# Side-chain swaps in a minibinder against a Streptomyces DUF6221 family protein

The binder covered a surface of the target, a DUF6221 family protein from Streptomyces, where an exposed strand edge ran beside a largely hydrophobic patch. The 72-residue starting design paired its second strand with that edge and laid its second helix across the patch. All structures and outcomes were computed by a model assessing predicted interfaces, and none was measured.

Target sequence: MTDVLVAFLKARLDEDEQAARAVGFERIETGEYMWNSKYLLLQGGAGGESKATAEFDGDLAVHIARHDPARTLREVEAKRRIIERHSSHSMGSCRTCERPHWGVQVCDHCERTAPCPDLRDLALPYSDHPEYEEALRS

Starting binder sequence: SRRERLRARFLRSIAEASRELREEYGVPPEEVARRARAGIALFDYASTLDPRRASASARPNDGELHFRFRRS

Each round altered the template, meaning the best design up to that point. Swap positions always refer to the binder.

## Round 1: A to T at position 38

Swapping A to T at position 38 scored about level with the template and was not kept. Like alanine, threonine at this helix site only grazed target L42, apparently adding too little reach to matter.

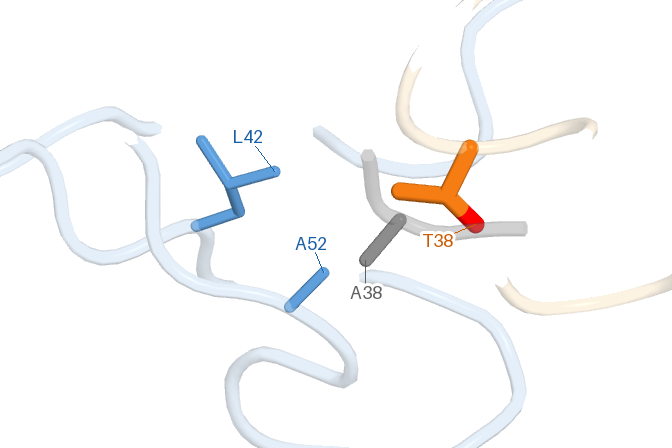
A to T at position 38, with the old side chain in gray, the new in orange, and target L42 and A52 in blue. These views use one predicted model apiece and draw its polar contacts as dashes; only those that persist from model to model count as bonds in the text.

## Round 2: A to L at position 38

A to L at position 38 also scored on a par with the template, which stayed. Leucine reached target F25, L42 and A52, but binder L42 lost contact with target L40, possibly offsetting the gain.

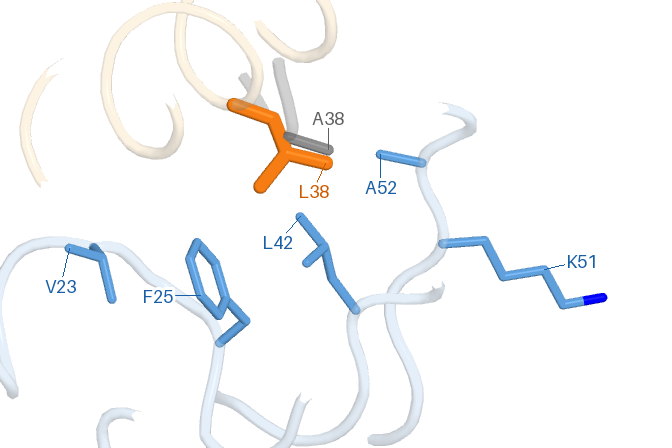
A to L at position 38 near target F25, L42 and A52.

## Round 3: A to N at position 38, L to A at position 49

Together, A to N at position 38 and L to A at position 49 scored below the template. No reliable complex was predicted. Binder L49 had rested against target I64 and H67, so lost packing may have contributed, as may a polar amide beside target L42.

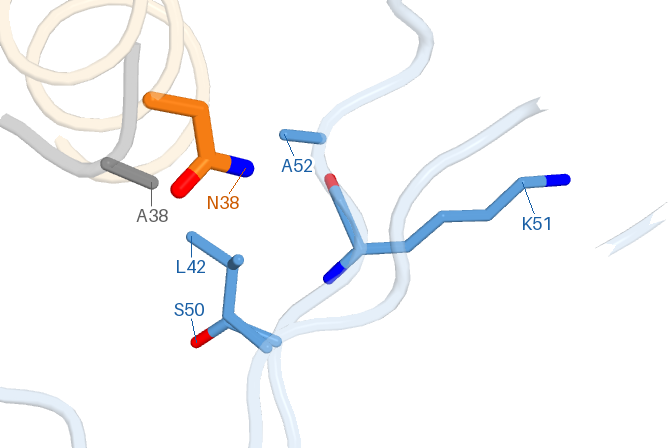
A to N at position 38, laid onto the earlier pose near target L42, S50, K51 and A52.

## Round 4: Y to R at position 45

With Y to R at position 45, the design scored below the template. This helix tyrosine had lain among target V23, F25, I28 and P69, hydrogen-bonding to T72 and the backbone of H67 and D68. The variant could not be placed with confidence; a flexible, charged chain probably suited this largely nonpolar site poorly.

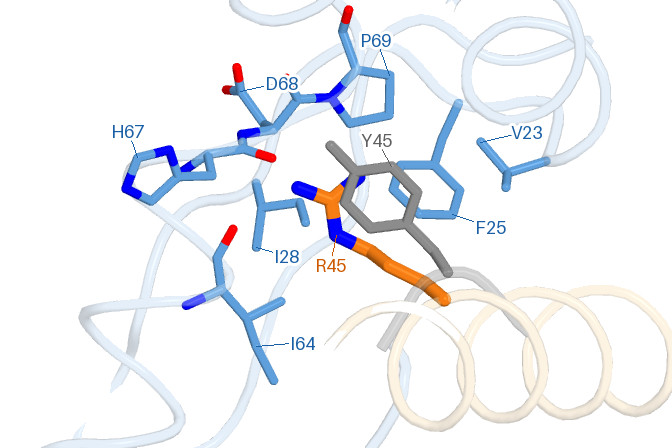
Y to R at position 45, laid onto the earlier pose among target F25, I28, H67 and P69.

## Round 5: L to A at position 65

L to A at position 65 scored below the template and left the binding mode uncertain. The strand leucine had only brushed target T53, so its contacts did not explain the drop.

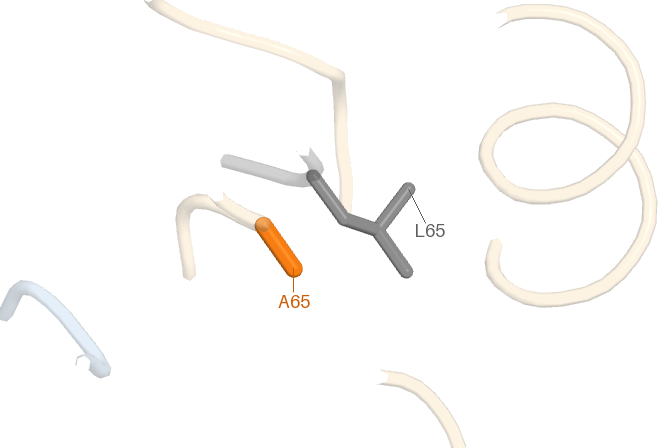
L to A at position 65, with no target residue near enough to draw.

## Round 6: L to M at position 42, Y to W at position 45

Combining L to M at position 42 with Y to W at position 45 gave a score below the template's. The leucine had contacted target L40 and F56, and the tyrosine the site around target F25 and P69. No dependable pose emerged, and this round could not separate the two swaps.

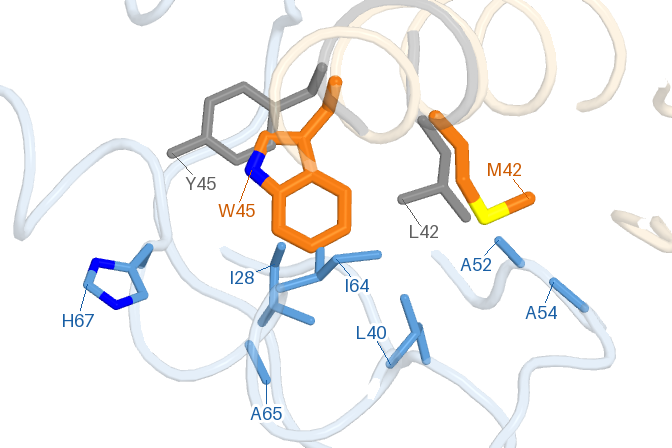
L to M at position 42 and Y to W at position 45, laid onto the earlier pose near target L40, I64 and H67.

## Round 7: L to M at position 42

Alone, L to M at position 42 scored below the template, again without a reliable pose. Branched leucine presumably fitted against target L40 and F56 better than the more flexible methionine. This swap could therefore have sufficed for the previous round's decline.

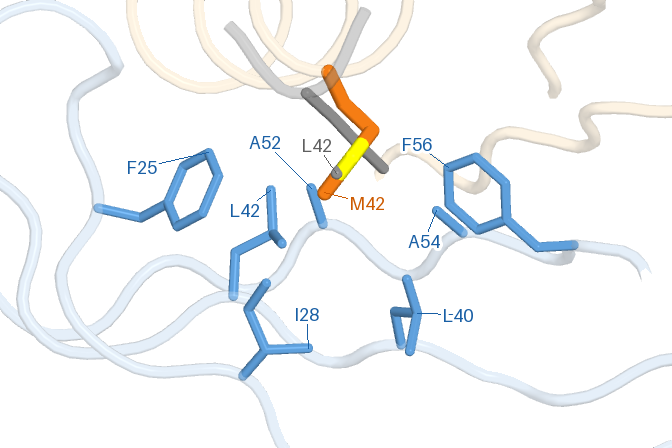
L to M at position 42 near target F25, L40, L42 and F56.

## Round 8: A to W at position 38

A to W at position 38 scored above the template and was carried forward. Where alanine had scarcely reached target L42, tryptophan spread across target G24, F25, L42 to G44 and S50 to A52, and hydrogen-bonded to the V23 backbone. The binder shifted, and its L42 left target L40 and F56. The broad indole seemed to fill a space that threonine and leucine could not span.

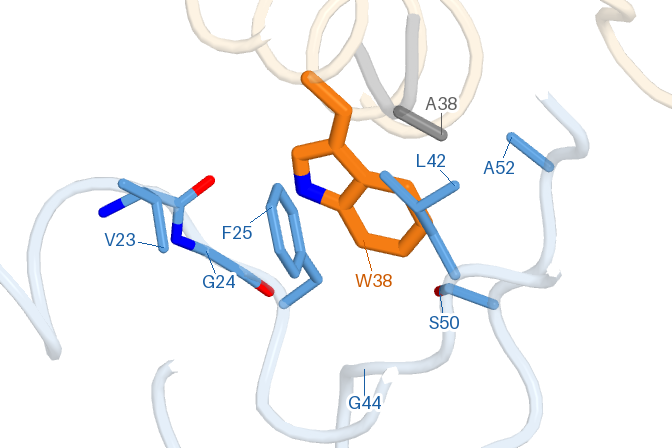
A to W at position 38 among target V23, F25, L42 and S50.

## Round 9: A to W at position 41

The swap of A to W at position 41 scored above the template and was adopted. One helical turn from binder W38, alanine had made only glancing contact with target V23. Tryptophan engaged target V23, F25, I64 and P69, probably burying more of the hydrophobic patch.

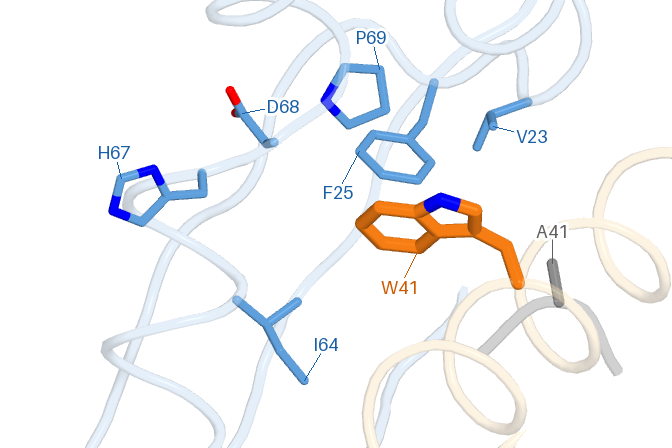
A to W at position 41 beside target V23, F25, I64 and P69.

## Round 10: F to W at position 69, R to E at position 71

F to W at position 69 with R to E at position 71 scored below the template. Tryptophan merely reproduced phenylalanine's packing with target A54 and F56 and its backbone bond to E55. In the following loop, arginine's slight contact with target D57 vanished, and glutamate may have been repelled by that acid.

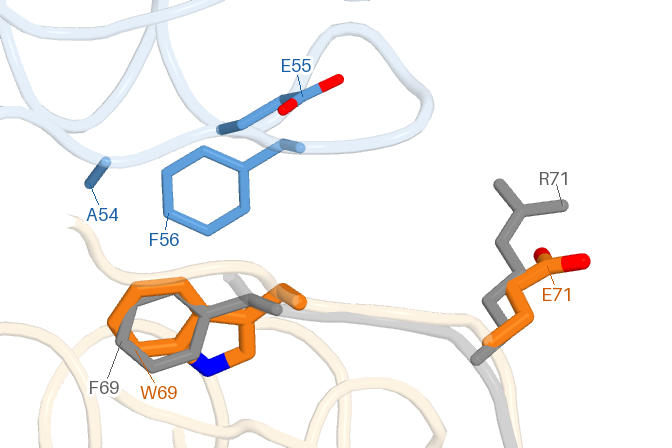
F to W at position 69 and R to E at position 71, with target A54, E55 and F56.

## Round 11: Y to W at position 45, R to V at position 53

The design with Y to W at position 45 and R to V at position 53 scored above the template and replaced it. Tyrosine had by then moved to target H63 and I64; tryptophan kept both contacts and added H67, though it lost a hydrogen bond to H63. Valine gave up the loop arginine's contacts with target D57 and L60, while binder W41 gained target I28 and D68. Broader packing may have outweighed the lost bonds, but neither swap was isolated.

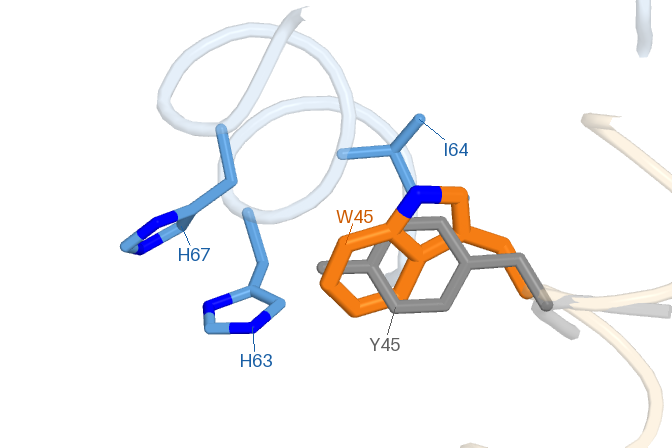
Y to W at position 45 beside target H63, I64 and H67.

## Round 12: E to D at position 64, F to M at position 67

E to D at position 64 plus F to M at position 67 scored far below the template. Both strand sites kept their partners: target K51 for the first, and target T53 to E55 for the second. Binder E31 and R35 lost target S50, but the contacts did not readily explain so large a fall.

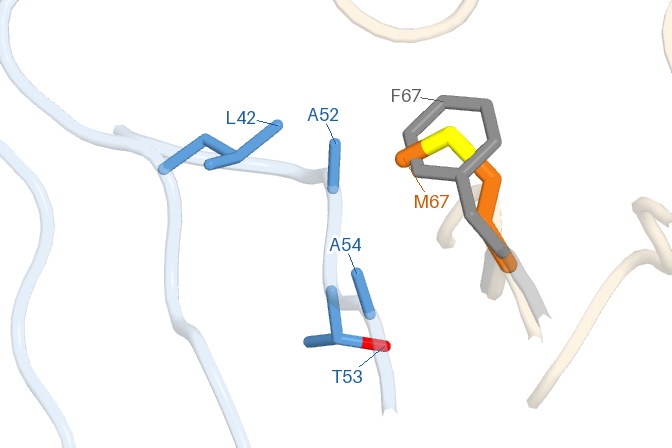
F to M at position 67 near target L42, A52, T53 and A54.

## Round 13: R to S at position 35, L to V at position 49

R to S at position 35 and L to V at position 49 jointly scored above the template, and both were retained. Serine lost arginine's packing with target S50 and only skimmed K51, while valine kept target I64 and exchanged H63 for H67. The pose shifted, returning binder L42 to target F56 and bringing binder W45 to target A19. Smaller side chains may have let the helix reseat, though their separate effects remained unknown.

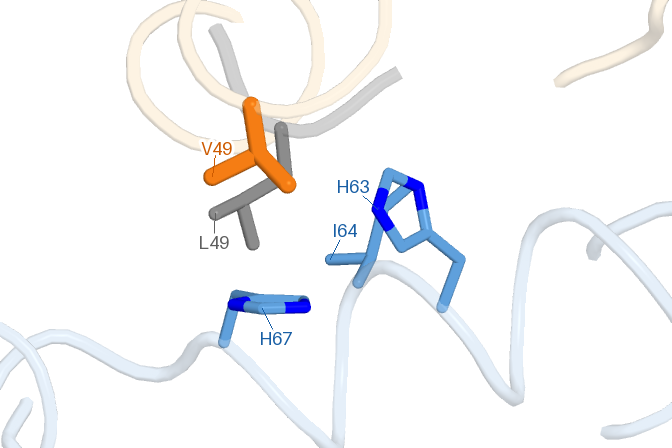
L to V at position 49 near target H63, I64 and H67, with the old binder laid onto the new pose.

## Round 14: F to L at position 67, R to L at position 68

Pairing F to L at position 67 with R to L at position 68 put the score far below the template's. The backbone bonds at position 67 survived, but its packing with target T53 disappeared, as did arginine's salt bridge to target E55, and the binder moved. Strand pairing evidently needed support from side chains.

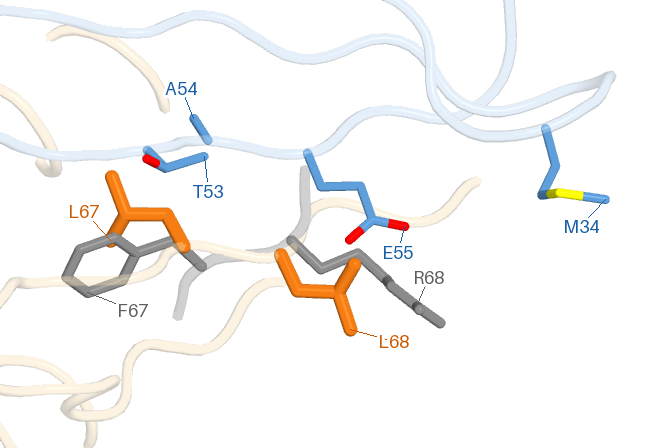
F to L at position 67 and R to L at position 68, beside target T53, A54 and E55.

## Round 15: E to H at position 64

On its own, E to H at position 64 scored far below the template. Histidine touched target K51, A52 and T53 but lost glutamate's salt bridge to K51. In the altered pose, binder W45 also left target A19 and A20. The charge pair appeared more valuable than the added packing.

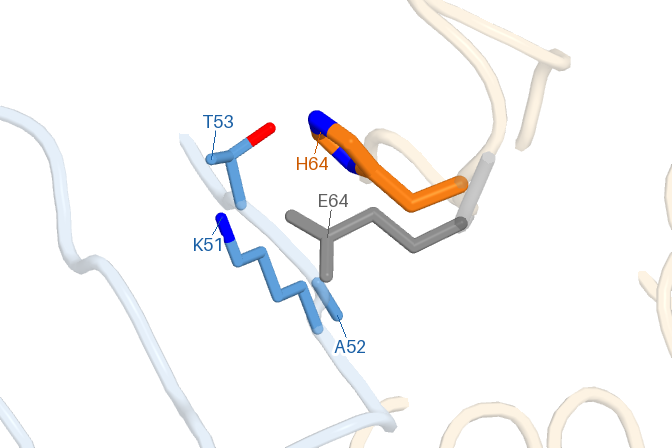
E to H at position 64 near target K51, A52 and T53, with the old binder laid onto the new pose.

## Round 16: F to M at position 69, R to A at position 70

The variant carrying F to M at position 69 and R to A at position 70 scored far below the template. Methionine retained target F56 but lost A54 and a backbone bond to D57. Alanine hardly reached target D57, where arginine had rested. Loosening this end of the strand may have caused the accompanying shift in pose.

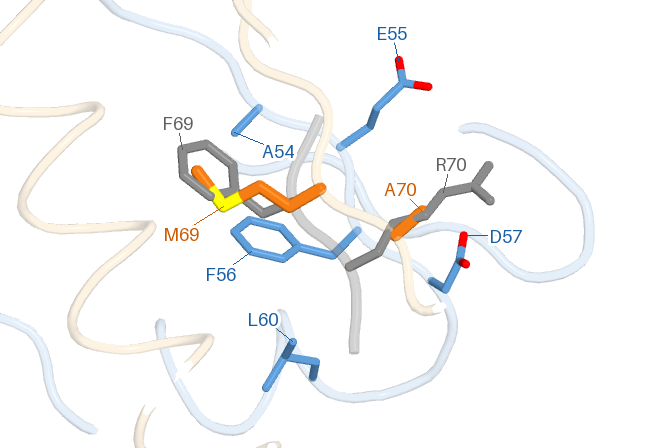
F to M at position 69 and R to A at position 70, near target A54, F56 and D57.

## Round 17: W to A at position 41, W to H at position 45

W to A at position 41 with W to H at position 45 scored below the template. Alanine kept target F25 but lost V23 and G24. Histidine added a hydrogen bond to the target I64 backbone yet no longer reached A19, A20 or T72, suggesting that the bond could not compensate for the reduced coverage.

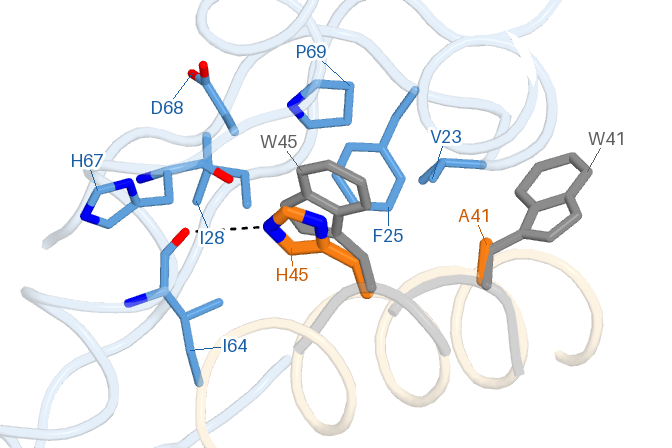
W to A at position 41 and W to H at position 45, among target V23, F25, H67 and P69.

## Round 18: E to P at position 64, F to L at position 67

After E to P at position 64 and F to L at position 67, the design scored far below the template. The salt bridge to target K51 was gone, and position 67 lost its packing and backbone bond with target T53. Proline, lacking an amide hydrogen, may also have distorted the strand.

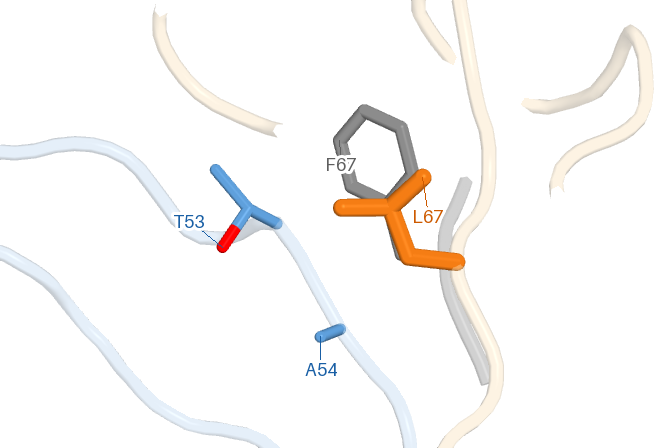
F to L at position 67 beside target T53 and A54.

## Round 19: R to M at position 52, R to E at position 70

R to M at position 52 combined with R to E at position 70 scored far below the template. Methionine lost the loop arginine's salt bridge to target D59 and its packing with L60, while glutamate made little contact with target D57. Both swaps removed positive charge near these acids, a plausible shared cause.

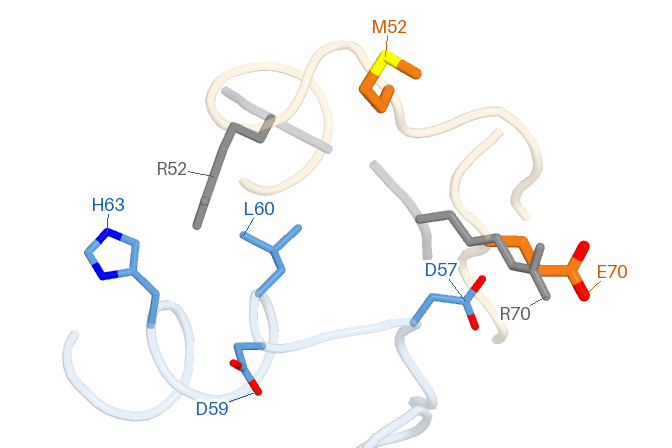
R to M at position 52 and R to E at position 70, near target D57, D59 and L60.

## The final design and what the predictions favored

The best design came from round 13 and scored far above the start, with a confidently predicted interface. It carried S35, W38, W41, W45, V49 and V53.

Final binder sequence: SRRERLRARFLRSIAEASRELREEYGVPPEEVARSARWGIWLFDWASTVDPRVASASARPNDGELHFRFRRS

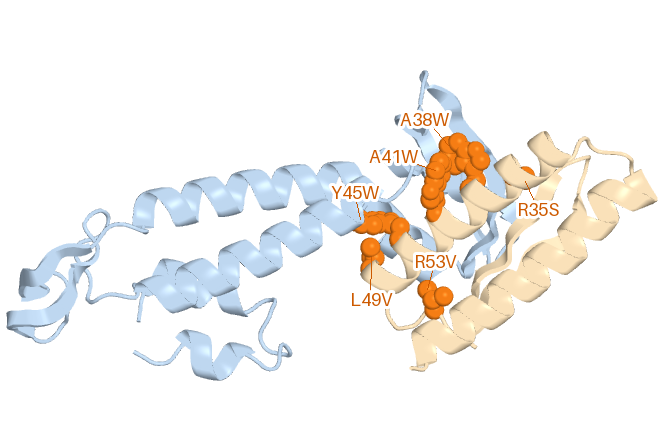
The final complex, with the target in pale blue, the binder in pale orange and side chains differing from the start as orange spheres.

On the binder's helix, the predictions favored large aromatics at positions 38, 41 and 45, gathered around target F25. Aliphatic side chains supported them, with binder L42 against target F56 and binder V49 against target I64 and H67. Methionine at 42 and arginine at 45 were disfavored, at least in the starting design.

Along the strand, they favored backbone pairing with target T53, E55 and D57, with binder L65, F67 and F69 retained. Complementary charges completed the interface: binder E64 with target K51, binder R68 with target E55, and binder R52, R70 and R71 near target D57 and D59. The changes to avoid for predicted binding were shrinking the tryptophans or binder L65, replacing the strand phenylalanines, and removing or reversing these charges, although much of that evidence came from paired swaps.